Biochemist: The site on this 2OG-Fe(II) oxygenase from Pseudomonadota mixes oily side chains with charged and polar ones, mostly on loops. How does a 79-residue minibinder cover the former without stranding the latter away from water?

The target sequence is MPELNFILPNWFEKINDAQLDGLVNDGFIVLDDCFDVNFLQALQKESGLIDYQAANLTQGERITSIRGDSTRWIDEHCPMGMQYLQAINELAQFFNQTLYTGIRRSEAHYARYPAGFGYQWHSDNPQGRDERVLSAVFYLNEGWGAHDGGEIVVIDQHDRQQQLQPQGNRLVIFNSNLVHQVAITHRERFSIATWMRKDGLIGQ

The starting binder is NDIDDPNRVWSQQEVVLLYIKMGELIQEAEDAGEDPDRVDGAAAQLDDFLAEYDRVYGDQPALNRLAQRIVAAIREIQQ

Co-folded model of the target and the binder:
């Protein structure tokens, strides 16, 4: 495996005041061309080499009508994913400084959807939980077109449905309390789902 | 009681949260081994609510009526 230490974004340069206002007021923002192309390609390659586990089928939930992705939590055996988490930890520090979010840690997993699958409406803080402050989804797909499906659909803080294609090198950041879904994809879809959390280690 | 207020204006997010809650209750009933016909009936009803939600987007009175029907369905499951 090649040893690659990529140059990660400077979030103070990447995110301007208008985008910060969008996150506060609309509950979500979109960053296109988020990472250097070489790092994107490294993440794409890793996403194709790792082993995925079905998110719902091992838990006895109803088939894939609720959640159709397979996942791989990022750990030390995902070296490109670990650099992604390093960038996310810096993003969390940026939000702590600019929005006073109180984020203490972050976690992420790769997600793969086969054609014909989606993920029904959910919140990332189910059943009144509040440990997740911000969610982010980073997309790894190439050449995504309007007929491919697989949009993330978010109800924003103005009660409007917002649909976003899972374009490669796009990072969608949103308030973890917002309900969202993944529309049925018509081709294989890859992403990294990410949570920036405020829960402490004491008594957790 | 805000939930039972016939004049309550339901947001899209609130209706989707009701949908999510109903799905959780159906899953809990299935996991507990409740009558499969009853579980399947509730699941079919939930699918109908989702299809209706897609049709009523932008129609506030219809959204409010849908919310009230989902609340009633949730209460039926919890009995």
């Amino acid at each position: 495996m090649p040893e690659l230490n990529f140059i990660l974004p400077n979030w103070f340069e990447k995110i301007n005041d208008a985008q910060l206002d969008g996150l506060v007021n609309d509950g979500f923002i979109v960053l296109d061309d988020c990472f250097d192309v070489n790092f994107l390609q490294a993440l794409q390659k890793e996403s194709g080499l790792i082993d995925y586990q079905a998110a719902n089928l091992t838990q006895g939930e109803r088939i894939t009508s609720i959640r159709g992705d397979s996942t791989r939590w990022i750990d030390e055996h995902c070296p490109m994913g670990m650099q992604y988490l390093q960038a996310i930890n810096e993003l969390a520090q940026f939000f702590n400084q600019t929005l006073y979010t109180g984020i203490r840690r972050s976690e992420a997993h790769y997600a793969r959807y086969p054609a014909g699958f989606g993920y029904q409406w959910h919140s990332d803080n189910p059943q009144g939980r509040d440990e997740r402050v911000l969610s982010a989804v980073f997309y790894l797909n190439e050449g995504w077109g309007a007929h491919d499906g697989g949009e993330i659909v978010v109800i924003d803080q103005h009660d409007r449905q917002q649909q976003l294609q899972p374009q490669g090198n796009r990072l969608v950041i949103f308030n973890s309390n917002l309900v969202h879904q993944v529309a049925i994809t018509h081709r294989e879809r890859f992403s990294i789902a990410t949570w920036m959390r405020k829960d402490g280690l004491i008594g957790q | 009681n805000d939930i039972d207020d016939p004049n309550r204006v339901w947001s899209q997010q609130e209706v989707v949260l009701l949908y999510i809650k109903m799905g959780e209750l159906i899953q809990e009933a299935e996991d507990a081994g409740e009558d499969p016909d009853r579980v399947d009936g509730a699941a079919a009803q939930l699918d109908d609510f989702l299809a209706e939600y897609d049709r009523v987007y932008g129609d506030q009175p219809a959204l409010n009526r849908l919310a009230q029907r989902i609340v009633a369905a949730i209460r039926e499951i919890q009995q």

Structural biologist: Every structure and binding outcome here is computed, not measured. Initially, the binder's first helix lays Val16, Leu17, Tyr19 and Ile20 across a patch formed by target Trp121, His122, Ile155 and Val179. Polar contacts reach target Asp159 and Gln161 on one side and Arg62 on the other.

Biochemist: What happens with Glu30Asp and Asp40Ser in the binder?

Structural biologist: They are expected to hurt badly. Both original residues form salt bridges with target Arg62. Aspartate shortens one side chain and serine removes the other's charge, but this candidate has no reliable placement, so the cause is uncertain.

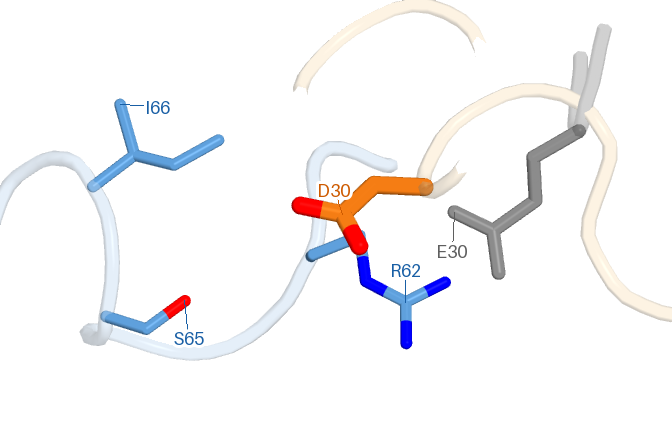
Glu30Asp overlaid on the earlier pose near target Arg62, Ser65 and Ile66, with the old side chain gray, the new one orange and target residues blue. In every panel, a dashed line is a polar contact in that particular model; the text goes by what most predictions agree on, which may be fewer bonds.

Biochemist: And Ile20Leu with Tyr53Thr?

Structural biologist: The modelled interaction gets much weaker. Ile20 rests against target Trp121, His122 and Val179, whereas leucine, branching farther out, keeps only His122. On the second helix, threonine loses Tyr53's hydrogen bond to target Gln161, although binder Gln12 picks up that partner. Either change could be responsible.

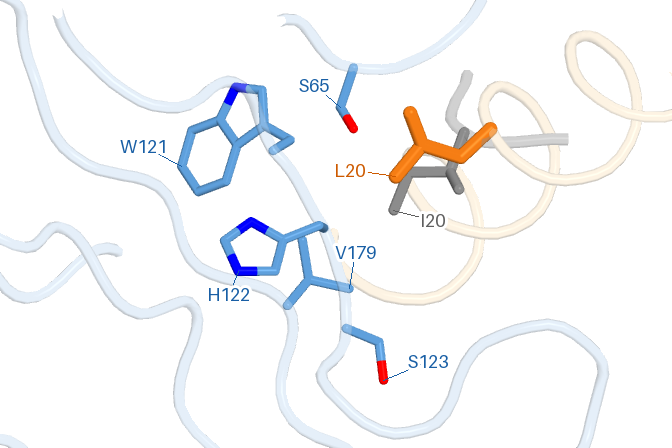
Ile20Leu beside target Trp121, His122 and Val179.

Biochemist: How about Leu17Ile and Glu28Ala?

Structural biologist: Predicted binding is about the same, and the starting design stays. Isoleucine only grazes target Val179, which leucine lies against, and binder position 28 has no lasting contact either way.

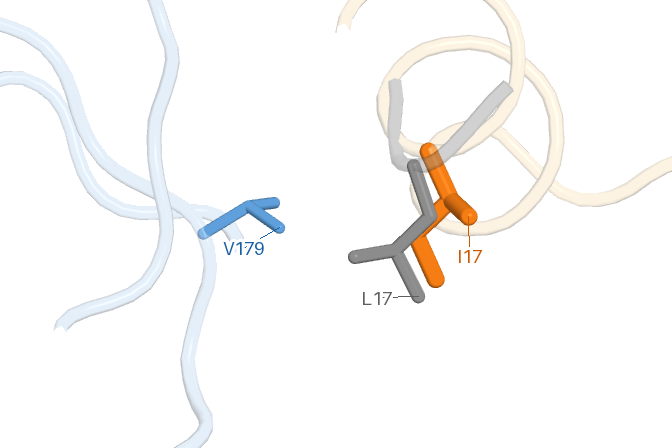
Leu17Ile beside target Val179.

Biochemist: What of Leu17Phe with Tyr53Phe?

Structural biologist: Expect a large loss of binding. The candidate cannot be placed with confidence. Phenylalanine adds bulk at position 17, beside target Val179, and at 53 it lacks the hydroxyl for bonding to target Gln161. Crowding and a missing hydrogen bond are both plausible causes.

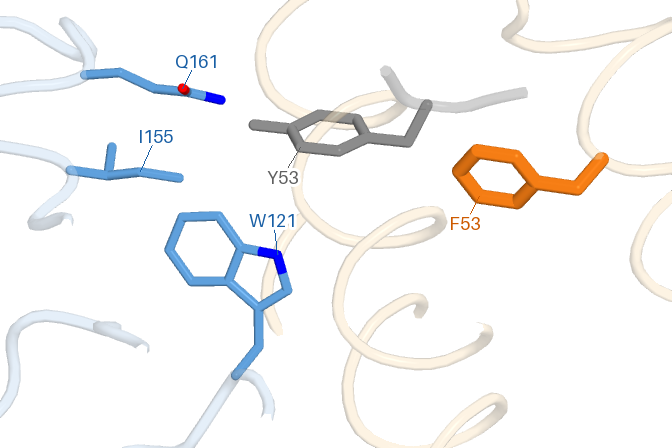
Tyr53Phe overlaid on the earlier pose near target Trp121, Ile155 and Gln161.

Biochemist: Suppose the changes are Leu17Gly and Glu28Gln.

Structural biologist: The modelled interaction hardly changes, so neither is kept. Glycine gives up the contact with target Val179, and Gln28 stays clear of the target. Leu17's packing therefore seems dispensable.

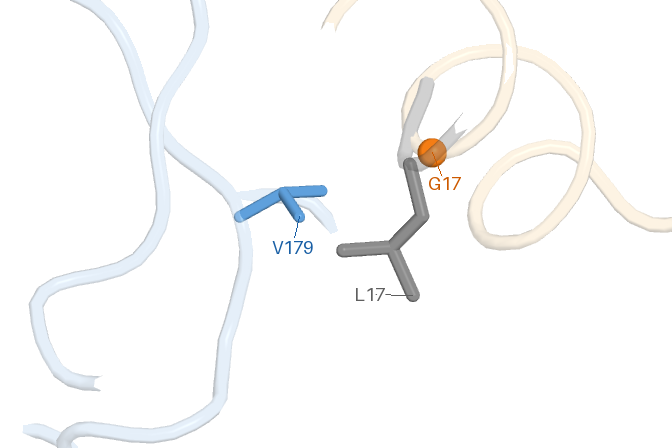
Leu17Gly beside target Val179.

Biochemist: What do Glu24Met and Asp31Ile do?

Structural biologist: This pair is expected to hurt severely. Glu24 only brushes target Gln127, and Asp31 target Gly60, yet making both hydrophobic leaves no trustworthy pose. Such faint contacts do not explain the result.

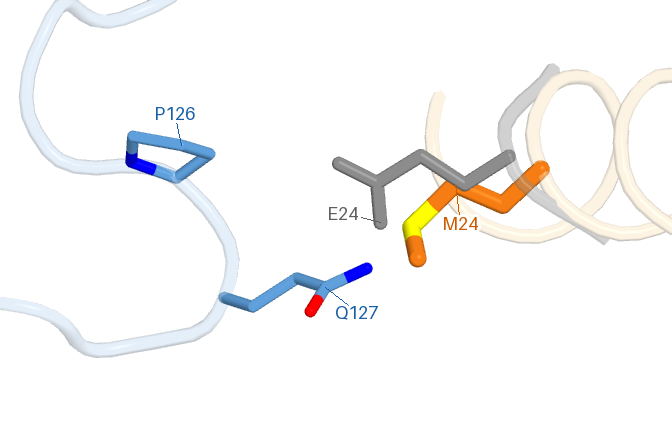
Glu24Met overlaid on the earlier pose near target Pro126 and Gln127.

Biochemist: And Gln12Arg with Glu30Ala?

Structural biologist: The modelled interaction gets stronger, making this the best design so far. Arg12 keeps glutamine's packing against target Ile155 and Asp159 and its backbone hydrogen bond to Asp159. It adds a salt bridge to that aspartate and a hydrogen bond to its backbone. Meanwhile, binder Ala30 and Asp40 make no salt bridge to target Arg62, so those pairings appear unnecessary. The new charge pair is a plausible source of the gain, though neither change is isolated.

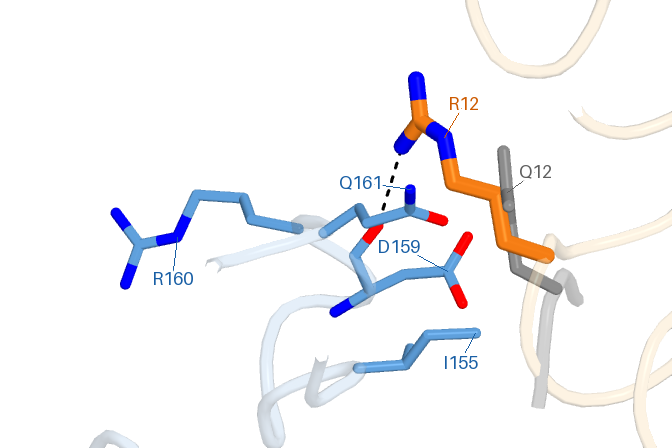
Gln12Arg among target Ile155, Asp159, Arg160 and Gln161.

Biochemist: From that design, what about Arg12Leu and Tyr19Leu?

Structural biologist: Predicted binding falls sharply. No dependable pose emerges. Leucine can supply neither Arg12's salt bridge to target Asp159 nor Tyr19's hydrogen bond to target Gln120, and it removes the ring lying against target Trp121. Any of these losses might matter.

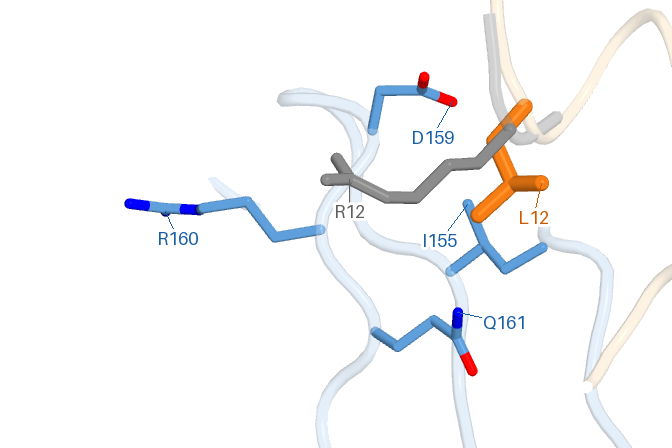
Arg12Leu among target Ile155, Asp159, Arg160 and Gln161.

Biochemist: How do Glu24Val and Gln27Trp fare?

Structural biologist: They are expected to hurt considerably. Trp27 packs against target Gln59 and Ile63, where glutamine only skims Glu61 and Ile63, while Val24 loses a faint touch on target Gln127. The contacts offer no clear explanation, though both unfavorable candidates altering Glu24 make it hydrophobic.

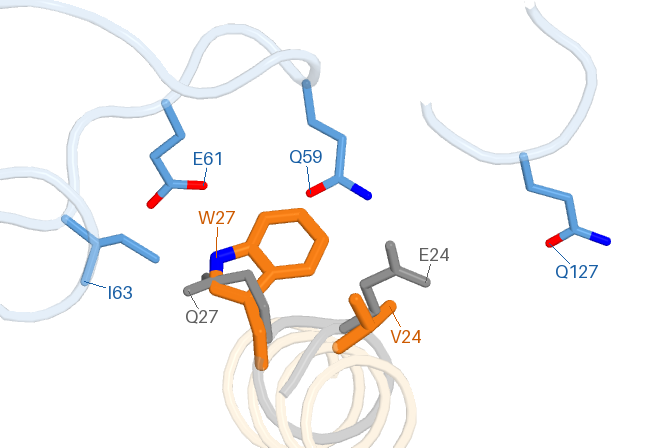
Gln27Trp and Glu24Val near target Gln59, Glu61, Ile63 and Gln127.

Biochemist: What about Val16Trp with Ile20Thr?

Structural biologist: The modelled interaction becomes far weaker. The binder's position is now uncertain. Val16 fits among target Trp121, Ile155 and Val179, where tryptophan may be too large. Threonine also puts a hydroxyl where Ile20 offers hydrocarbon to target Trp121 and His122.

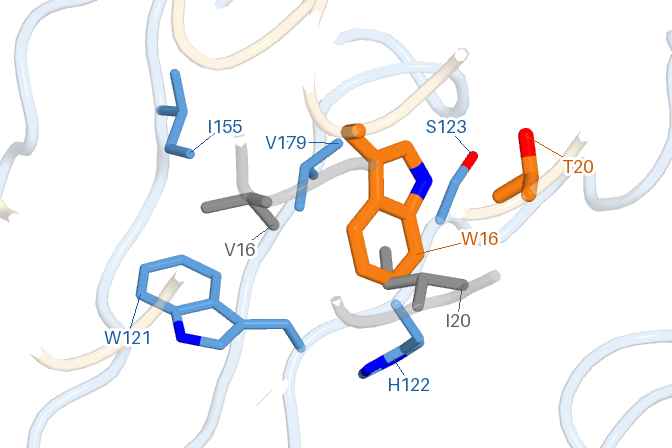
Val16Trp and Ile20Thr near target Trp121, His122, Ile155 and Val179.

Biochemist: And Gln13Arg with Tyr57Arg?

Structural biologist: These are expected to help, and both carry forward into the best design so far. Arg13 retains the backbone hydrogen bond to target Asp159 and reaches the backbone of target Asn177, a natural partner for a long hydrogen-bond donor. Arg57, in a binder loop, lies against target Gln161 as tyrosine does. Elsewhere, binder Ile26 gains packing on target Ile63, while Tyr19 loses its bond to target Gln120. The gain belongs to the pair.

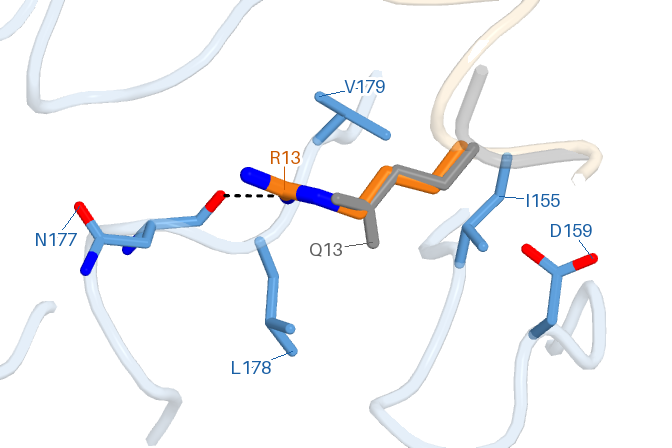
Gln13Arg near target Asp159, Asn177, Leu178 and Val179.

Biochemist: What follows from Leu17Met and Arg57Leu?

Structural biologist: A much weaker modelled interaction. Met17 scarcely meets target Val179, Leu57 leaves target Gln161, and the binder shifts. Arg13 loses target Asn177, and binder Ile26 and Val39 lose target Ile63. Since even glycine is tolerated at 17 earlier, position 57 is the likelier cause, though methionine could disturb the fit.

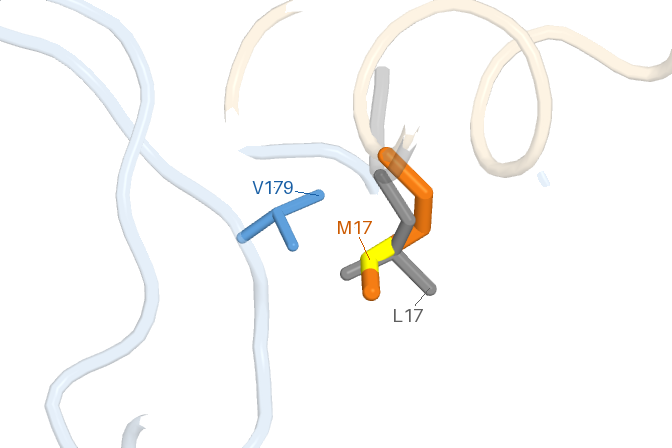
Leu17Met beside target Val179.

Biochemist: How about Ile20Val and Ala43Gly?

Structural biologist: That candidate is expected to hurt. Valine, a carbon shorter, keeps target Trp121 but loses His122 and Val179. Gly43 grazes target Thr64 instead of Ile63, and binder Val39 comes off Ile63. Thinner packing may be responsible, or glycine may loosen the second helix.

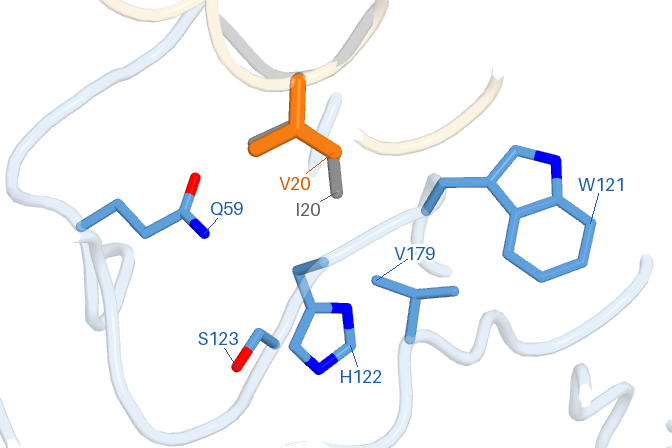
Ile20Val near target Trp121, His122 and Val179.

Biochemist: And Val16Ala with Arg57Gln?

Structural biologist: Binding is predicted to weaken greatly. Alanine loses target Trp121 and hardly reaches Ile155 or Val179, while Gln57 only brushes target Gln161. Binder Arg12 gains a hydrogen bond to Gln161 but loses part of its hold on target Asp159. An underfilled hydrophobic patch is one reasonable reading, although both side chains shrink.

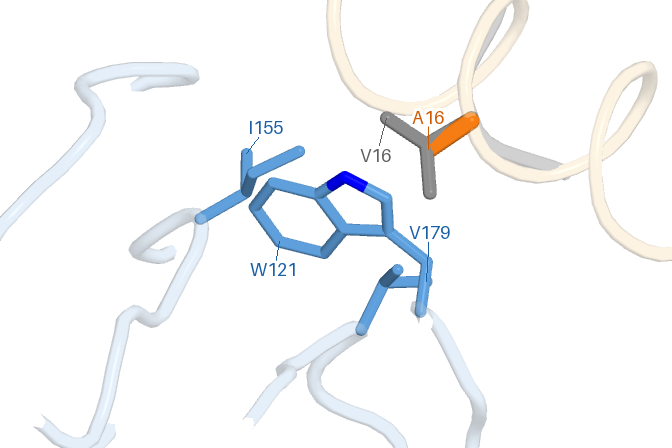
Val16Ala among target Trp121, Ile155 and Val179.

Biochemist: What do Ser11His and Asp31Gln bring?

Structural biologist: The modelled interaction gets weaker. His11, in the loop before the first helix, presses against target Asp159, which serine only skims. Gln31 stays as marginal as aspartate beside target Thr58 and Gln59. Binder Tyr19 regains its bond to target Gln120, but Arg13 loses target Asn177, perhaps a poor exchange.

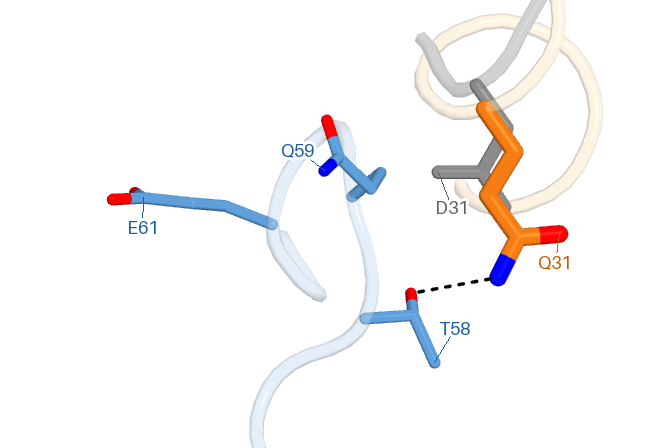
Asp31Gln near target Thr58, Gln59 and Glu61.

Biochemist: What about Tyr19Arg and Glu28Phe?

Structural biologist: Together they are expected to hurt. Arg19 gives up tyrosine's packing on target Trp121 and just grazes Gln120. Position 28 still makes no lasting contact, so the missing tyrosine ring seems the likelier cause.

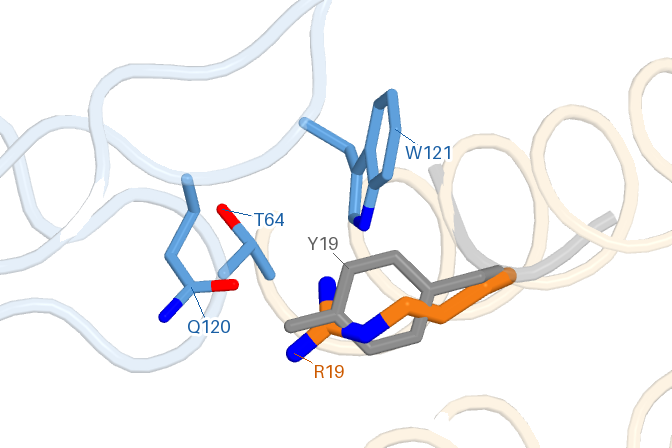
Tyr19Arg near target Thr64, Gln120 and Trp121.

Biochemist: And Ile20Met with Ala43Leu?

Structural biologist: Predicted binding stays roughly level, and neither change is adopted. Flexible methionine preserves isoleucine's contacts with target Trp121, His122 and Val179. Leu43 now packs against target Ile63 and binder Leu46 against target Thr64, but binder Ile26 and Val39 lose Ile63, suggesting an even trade.

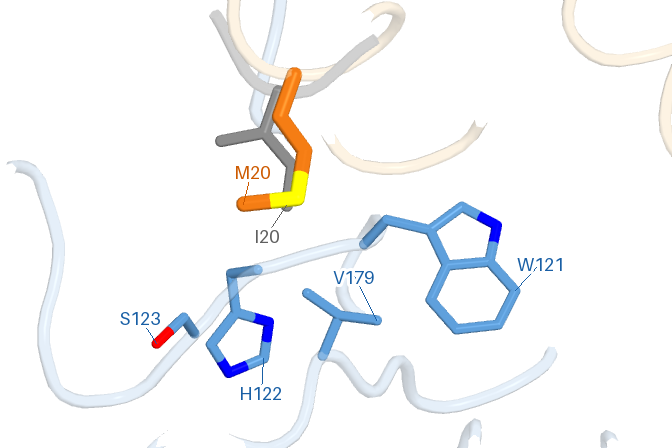
Ile20Met near target Trp121, His122 and Val179.

Biochemist: Which design comes out best overall?

Structural biologist: The one carrying Gln12Arg, Gln13Arg, Glu30Ala and Tyr57Arg. Its modelled interaction is much stronger than the starting design's, and its interface is confidently predicted.

Its sequence is NDIDDPNRVWSRREVVLLYIKMGELIQEAADAGEDPDRVDGAAAQLDDFLAEYDRVRGDQPALNRLAQRIVAAIREIQQ

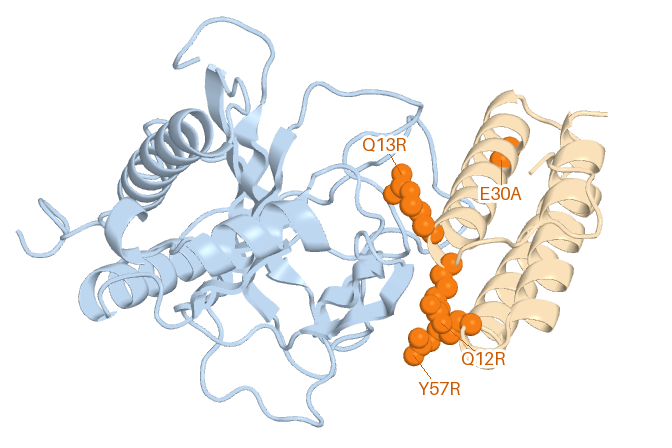
The final complex, with the target pale blue, the binder pale orange and side chains that differ from the start as orange spheres.

Biochemist: So what does this target want from a binder?

Structural biologist: The predictions favor a close-fitting hydrophobic center on target Trp121, His122, Ile155 and Val179. That means valine at binder position 16, tyrosine at 19, and isoleucine or methionine at 20. Around it, they favor Arg12 pairing with target Asp159, Arg13 reaching the backbone of target Asn177, and Tyr53 and Arg57 meeting target Gln161. Binder Ile26, Ala30 and Val39 cover target Ile63, while salt bridges to target Arg62 look optional and binder positions 17 and 28 tolerate some variation.

They argue against much larger or smaller residues at binder position 16, leucine, valine or threonine at 20, replacing Tyr19 or Tyr53, shortening Arg57, and making Glu24 hydrophobic. Because every change comes paired with another, these preferences for individual positions remain inferences.